# Substitutions in a minibinder against Enterocin A Immunity

The binder covered a surface of Enterocin A Immunity built from helices and their adjoining loops. An acidic helical segment and the loop after it formed one part, a tyrosine-bearing helix with polar amide side chains formed another, and a tryptophan with charged neighbours lay beyond.

Target sequence: MGIQNEICTDLLDELNIVKDSDETIMTLKVKNAINEIINRRSYPSHFTNDDIERDLKKLYSNIHDLALYDYNQIGAEGQTSHSSNGTSRTWKDREDCLKGVFAWAGF

Starting binder sequence: SEALAAAEKFLRNSERLFAWQRRMVEHAKGDEARKKHLKAMVEAAKKRQVEGFREKFEKKLSKKTVDEMVKQLEKGFDEILEEAAQ

Predicted starting complex, target first:
């Protein structure tokens, strides 16, 4: 998917990532961010991959910021250990990345 | 040199990361749990960026140059950590 490669390339440059193992981690964070956004969008079953990618390009900043947040959270997970079900205040920063990402409302 | 130009680019890219972190610090004002988590995130990022810089450039630039540029990188992160502590 072209948007996945674009965002991953941008984040690798922004964060000065050079190690192969760290590049692999960033690729996973971008892929997971895309999958989470696809789940939230609940695209109609008639959407082609091209239809989905066209919409995802409009959501570049949401995908970028979500992957950026998840990558930068590595090594800081112990500071959120008080959360029991994902409603903690620390999870709120992550939800800000998904602002405006609602289920598809059209045909 | 090409190595020095790449090291300078590394430091320039870090300014974008600092801007992002400062926006998160601003959003965390008045929320101690968010500030504590954010401080941990910035500490982890500092470690990754410093280690990455040394790994890439320690064999390509003089020790003096590397140490000076690392000090500049650390200062950027440390300023954000101070802001997050307020």
């Amino acid at each position: 998917m072209g948007i996945q490669n674009e965002i991953c390339t941008d984040l690798l440059d922004e964060l000065n990532i050079v190690k192969d193992s760290d590049e692999t981690i960033m690729t996973l964070k971008v892929k997971n961010a895309i999958n989470e956004i696809i789940n939230r969008r609940s695209y109609p079953s008639h959407f082609t991959n091209d239809d989905i990618e066209r919409d995802l390009k409009k959501l570049y900043s949401n995908i970028h910021d979500l992957a950026l947040y998840d990558y930068n959270q590595i090594g800081a997970e112990g500071q959120t250990s008080h959360s029991s079900n994902g409603t903690s205040r620390t999870w709120k920063d992550r939800e800000d990345c998904l602002k405006g990402v609602f289920a598809w409302a059209g045909f | 040199s090409e190595a020095l130009a790449a090291a300078e680019k590394f430091l320039r890219n870090s300014e974008r990361l600092f801007a992002w972190q400062r926006r998160m610090v601003e959003h965390a004002k008045g929320d101690e749990a968010r500030k504590k988590h954010l401080k941990a995130m910035v500490e982890a990022a500092k470690k990754r960026q410093v280690e990455g810089f040394r790994e890439k450039f320690e064999k390509k630039l003089s020790k003096k140059t590397v140490d000076e540029m690392v000090k500049q990188l650390e200062k950027g992160f440390d300023e954000i950590l101070e802001e997050a502590a307020q």

The 86-residue minibinder met this surface with its first two helices. All structures, and whether each change helped or harmed binding, were computed and were not verified experimentally. Each step modified the best design so far, termed the parent.

## Q21F

Gln21, in binder helix 1, had no persistent contact with the target. With phenylalanine in its place, the design ranked higher and became the parent. Phe21 lay against target Asn72, suggesting that the broad ring supplied packing that the flexible glutamine had not.

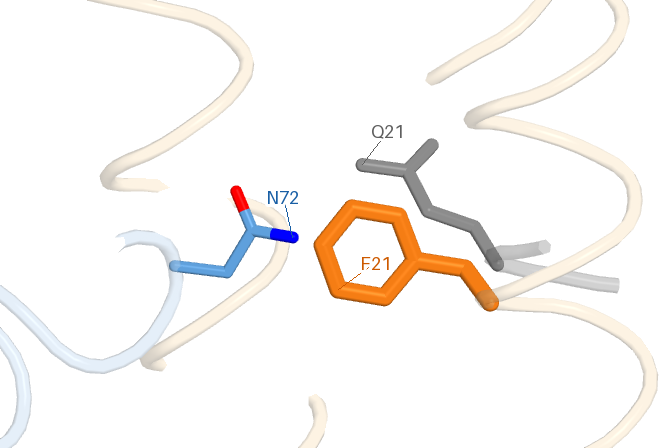
Q21F beside target Asn72, with the old side chain in gray, the new one in orange and the target in blue. The close-ups each come from a single predicted structure, whose polar contacts are dashed; only those that persist from model to model count as bonds in the text.

## N13F

Phenylalanine next replaced Asn13 of helix 1, which hydrogen-bonded to target Asn16 and the backbone of target Asp13. Predicted affinity fell sharply. The ring rested on Asp13 but made neither bond, and binder Lys9 lost its salt bridge to that residue. Nonpolar bulk was apparently a poor exchange for a small amide matched to polar partners.

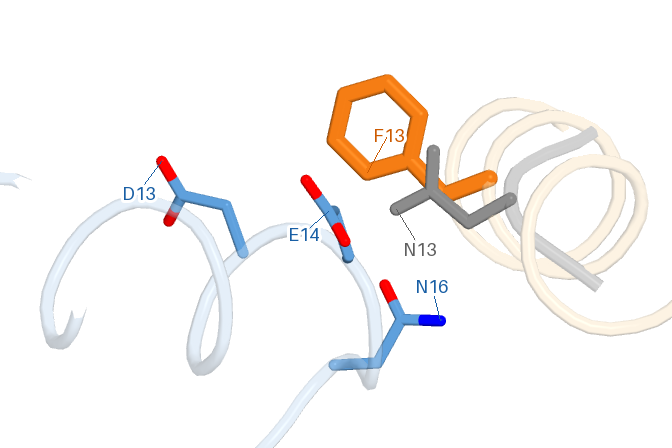
N13F with target Asp13, Glu14 and Asn16.

## S14Y/L17Y

Two tyrosines were introduced into helix 1, where Ser14 grazed target Asn16 and Leu17 packed against target Leu15. The variant scored far below the parent. Tyr14 made only glancing contacts, while Tyr17 kept Leu15, reached target Leu68 and hydrogen-bonded to target Asn72. Binder Gln49, however, lost its bond to the Leu15 backbone. The larger rings may have crowded this region, although neither was tested alone.

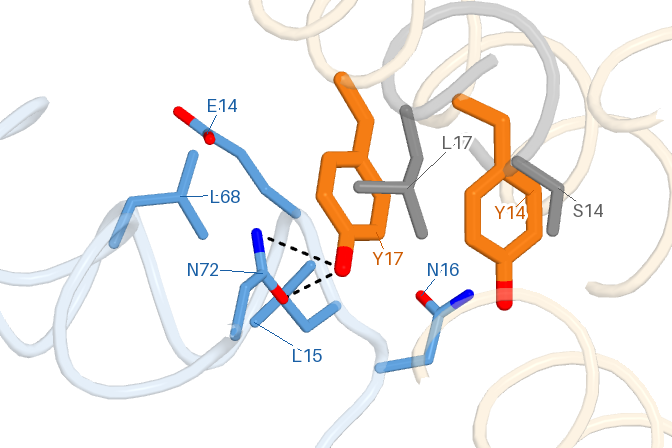
S14Y/L17Y with target Glu14, Leu15, Asn16, Leu68 and Asn72.

## L17V/F21L

This step reduced the size of binder Leu17 and Phe21, which touched target Leu15 and Asn72, respectively. The result was greatly inferior by the score. No reliable binding arrangement emerged, so the new contacts could not be assessed. Shrinking two side chains on successive helical turns may have removed too much packing.

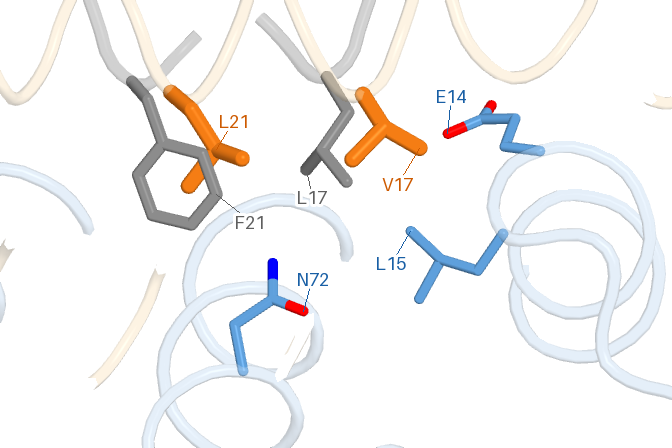
L17V/F21L with target Glu14, Leu15 and Asn72.

## K56R

Lys56 of helix 2, which rested against target Val18, was exchanged for arginine. Predicted affinity rose, and the substitution was carried forward. Arg56 only brushed Val18, while binder Arg16 gained a salt bridge to target Asp13. The local contacts did not explain the improvement, which may have been indirect.

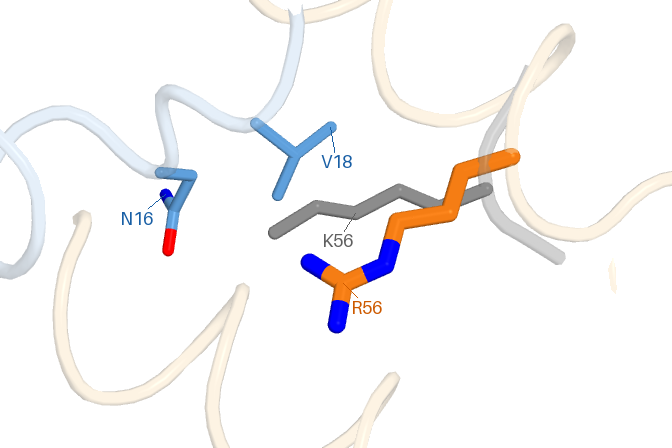
K56R near target Asn16 and Val18.

## F21Y/G76S

Binder Phe21, packed against target Asn72, received a hydroxyl group, and Gly76 of helix 3, which had no lasting target contact, became serine. The pair ranked much lower than the parent. Tyr21 hydrogen-bonded to Asn72, and Ser76 remained unengaged. Among other shifts, packing was lost between binder Trp20 and Asn72 and between binder Met41 and target Gln73. Accommodating the hydroxyl may have disturbed these neighbours, but an effect of serine on the binder's fold could not be excluded.

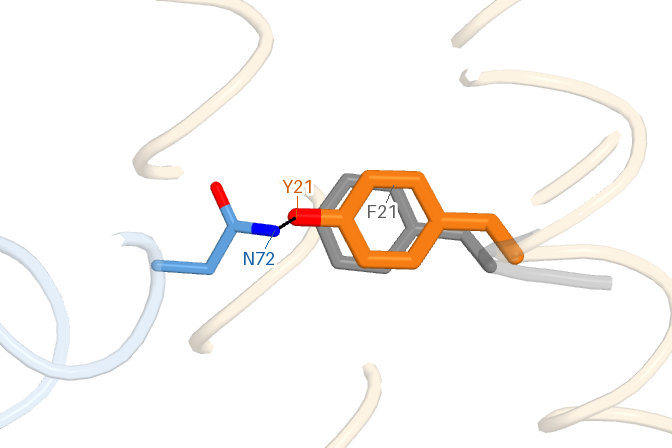
F21Y beside target Asn72.

## N13E/K36F

Glutamate replaced binder Asn13, the hydrogen-bonding partner of target Asp13 and Asn16, and phenylalanine replaced Lys36 of helix 2, which skimmed target Gln79. This design scored below the parent. Phe36 found target Thr80, while Glu13 touched target Asp13 and Glu14 without the former bonds. The salt bridges from binder Lys9 and Arg16 to Asp13 also disappeared. A negative charge beside two acidic residues was a plausible cause, though it was not isolated.

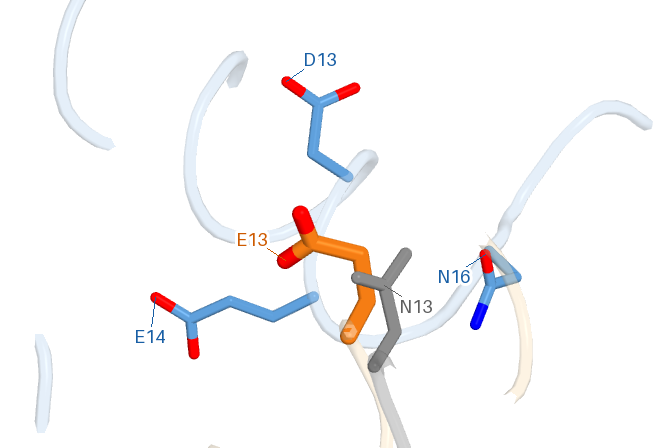
N13E with target Asp13, Glu14 and Asn16.

## F10L

Phe10 of helix 1 engaged target Asn16 through packing and a backbone hydrogen bond. Changing it to leucine caused a large fall in predicted affinity. Leu10 still touched Asn16, but the backbone bond was gone, as was the bond from binder Asn13 to Asn16. The ring may have helped to seat this polar network.

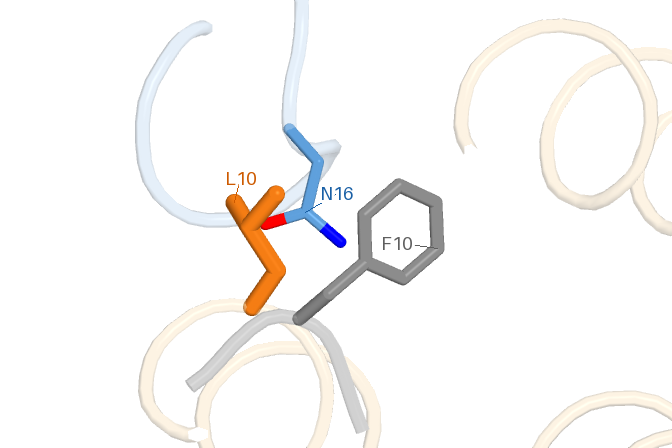
F10L beside target Asn16.

## R16K/K36A

Arg16 of helix 1, salt-bridged to target Asp13, became lysine, and binder Lys36, in marginal contact with target Gln79, became alanine. The ranking was essentially unchanged, and the parent was retained. Lys16 merely grazed target Glu14, and Ala36 had no regular partner. The lost bridge therefore seemed to contribute little.

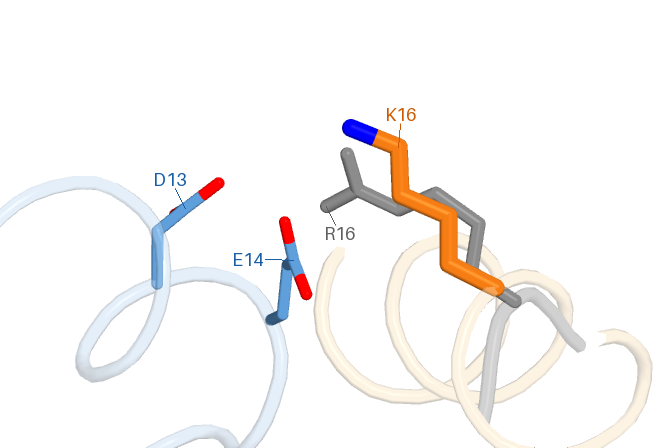
R16K with target Asp13 and Glu14.

## R16H

Binder Arg16, with its bridge to target Asp13, was then replaced by histidine alone. The variant scored about level with the parent and was not adopted. His16 made no sustained target contact, again suggesting a dispensable interaction, as is common for salt bridges exposed to water.

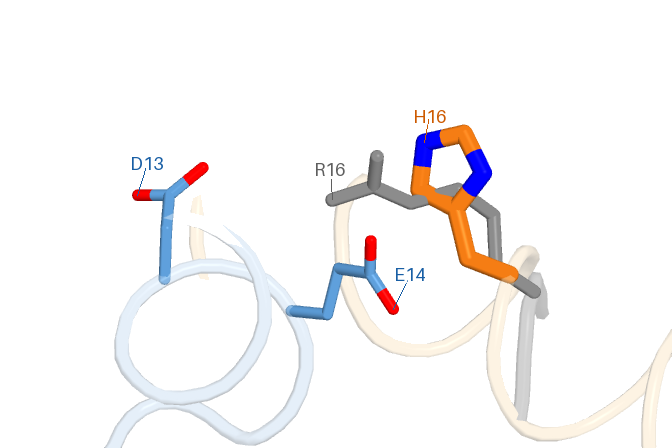
R16H with target Asp13 and Glu14.

## R48T

Threonine was substituted for Arg48 of helix 2, which hydrogen-bonded to the backbone of target Ile74. The design was inferior by the score. Thr48 did not engage the target, and binder Trp20 and Phe21 both lost their packing on target Asn72. Threonine was probably too short to reach the loop.

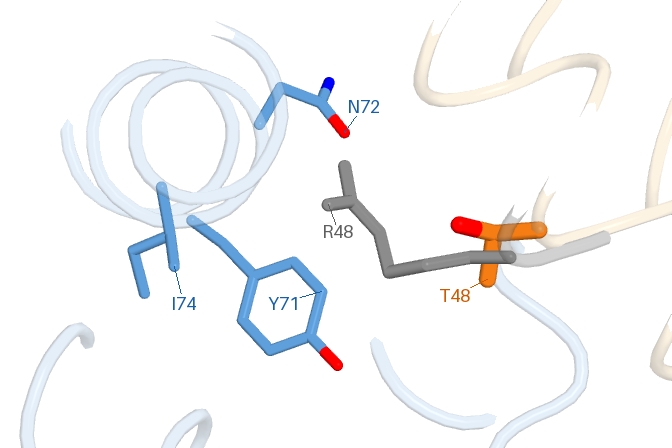
R48T with target Tyr71, Asn72 and Ile74.

## A33K

Ala33 of helix 2, lying against target Arg89, was changed to lysine. Predicted affinity held roughly steady, so the parent stood. Lys33 made only slight contact with Arg89, and the bridge from binder Arg16 to target Asp13 was lost. The flexible lysine could presumably avoid the neighbouring positive charge.

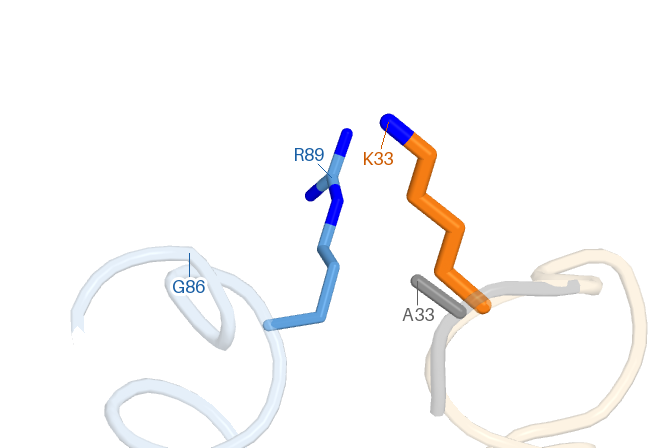
A33K near target Gly86 and Arg89.

## K36A

This step isolated the alanine substitution at binder Lys36, which lightly touched target Gln79. It ranked alongside the parent and was not kept. Ala36 had no stable contact, and binder His37 lost a hydrogen bond to target Tyr69. Neither that bond nor the lysine appeared to matter much.

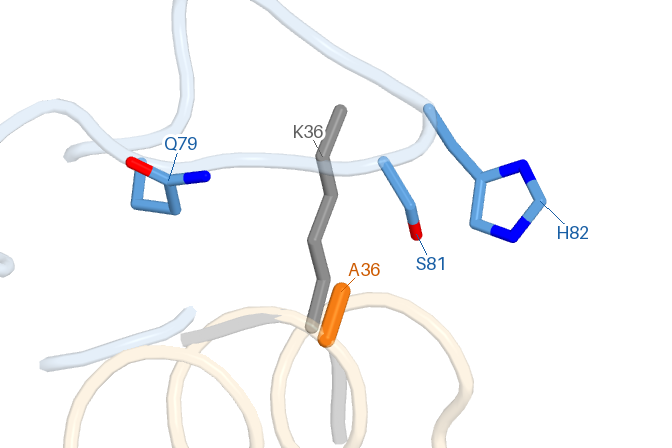
K36A near target Gln79, Ser81 and His82.

## R48N

Asparagine was placed at binder position 48, where arginine bonded to the backbone of target Ile74. Predicted affinity fell. Asn48 found no lasting partner, and binder Trp20 lost contact with target Asn72. Both asparagine and threonine can donate hydrogen bonds, so the missing property was probably arginine's reach, or possibly its charge.

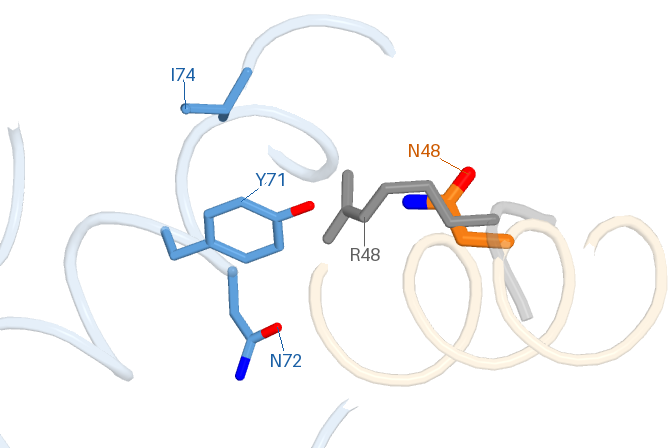
R48N with target Tyr71, Asn72 and Ile74.

## M24L/E26R

In helix 1, leucine replaced Met24, which contacted target Tyr69 and Asp93, and arginine replaced Glu26, which had no consistent target partner. The combination was superior by the score and became the parent. Leu24 retained only Asp93, and Arg26 stayed out of contact. Binder Arg34 gained packing against target Trp91 while losing its bridge to target Asp96. Either local repacking or a more positive binder facing an acidic target could have accounted for the gain.

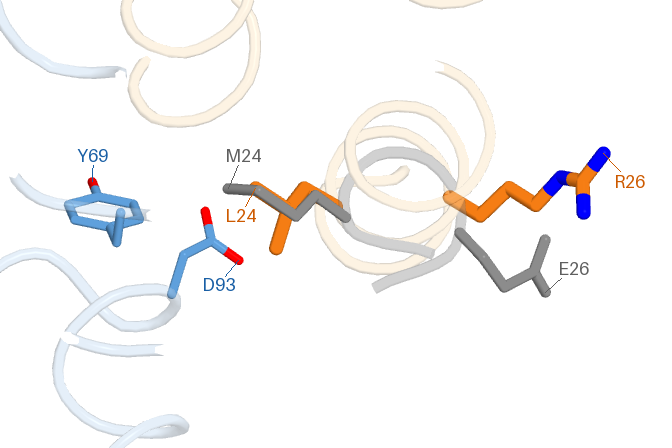
M24L/E26R with target Tyr69 and Asp93.

## F10M/R34K

Methionine replaced binder Phe10 at target Asn16, and lysine replaced Arg34 of helix 2, which lay against target Trp91 and Lys92 and bridged to Asp93. The variant ranked lower. Met10 preserved both packing and the backbone bond, while Lys34 kept Trp91 and Asp93, left Lys92 and hydrogen-bonded to target Tyr69. Binder Gln49 lost its bond to Asn16, which may have contributed, but the two substitutions could not be separated.

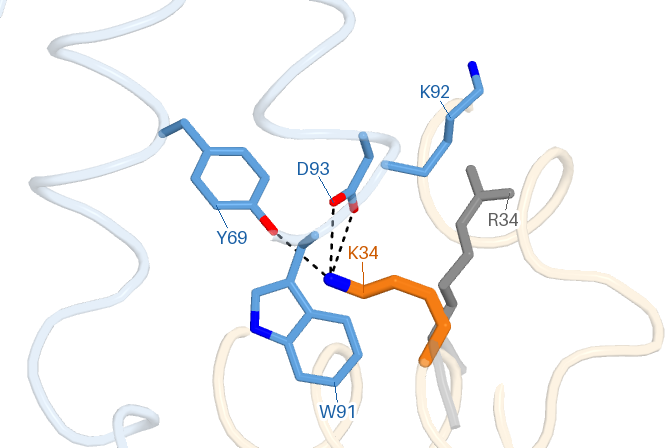
R34K with target Tyr69, Trp91, Lys92 and Asp93.

## Q21F/M24L/E26R/K56R

The best design carried these four substitutions, scored far above the starting binder and had a confidently predicted interface.

Final binder sequence: SEALAAAEKFLRNSERLFAWFRRLVRHAKGDEARKKHLKAMVEAAKKRQVEGFRERFEKKLSKKTVDEMVKQLEKGFDEILEEAAQ

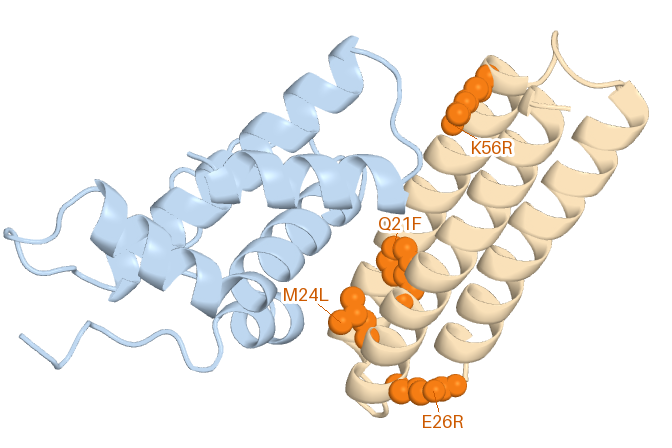
The final complex, with the target in pale blue, the binder in pale orange and the Q21F/M24L/E26R/K56R side chains as orange spheres.

Around target Asp13 to Asn16, the predictions favored a polar network supported by nonpolar packing: phenylalanine at binder position 10, a small neutral amide at 13 and leucine at 17, with Lys9 and Gln49 as further polar partners. Across target Leu68 to Gln73, they favored phenylalanine at binder position 21, alongside the unvaried Trp20, His37 and Met41. The target's Ile74 loop was best served by a long hydrogen-bond donor, Arg48. Arginine was also preferred at binder position 56, and Leu24 and Arg26 were favored as a pair, with Arg34 engaging target Trp91 and Asp93.

Binder positions 16, 33 and 36 tolerated change. The predictions argued against an aromatic ring at 13, leucine at 10 and short side chains at 48. Less certainly, because the substitutions were paired, they also disfavored an acid at 13, resizing Leu17 and replacing Phe21 with tyrosine or leucine.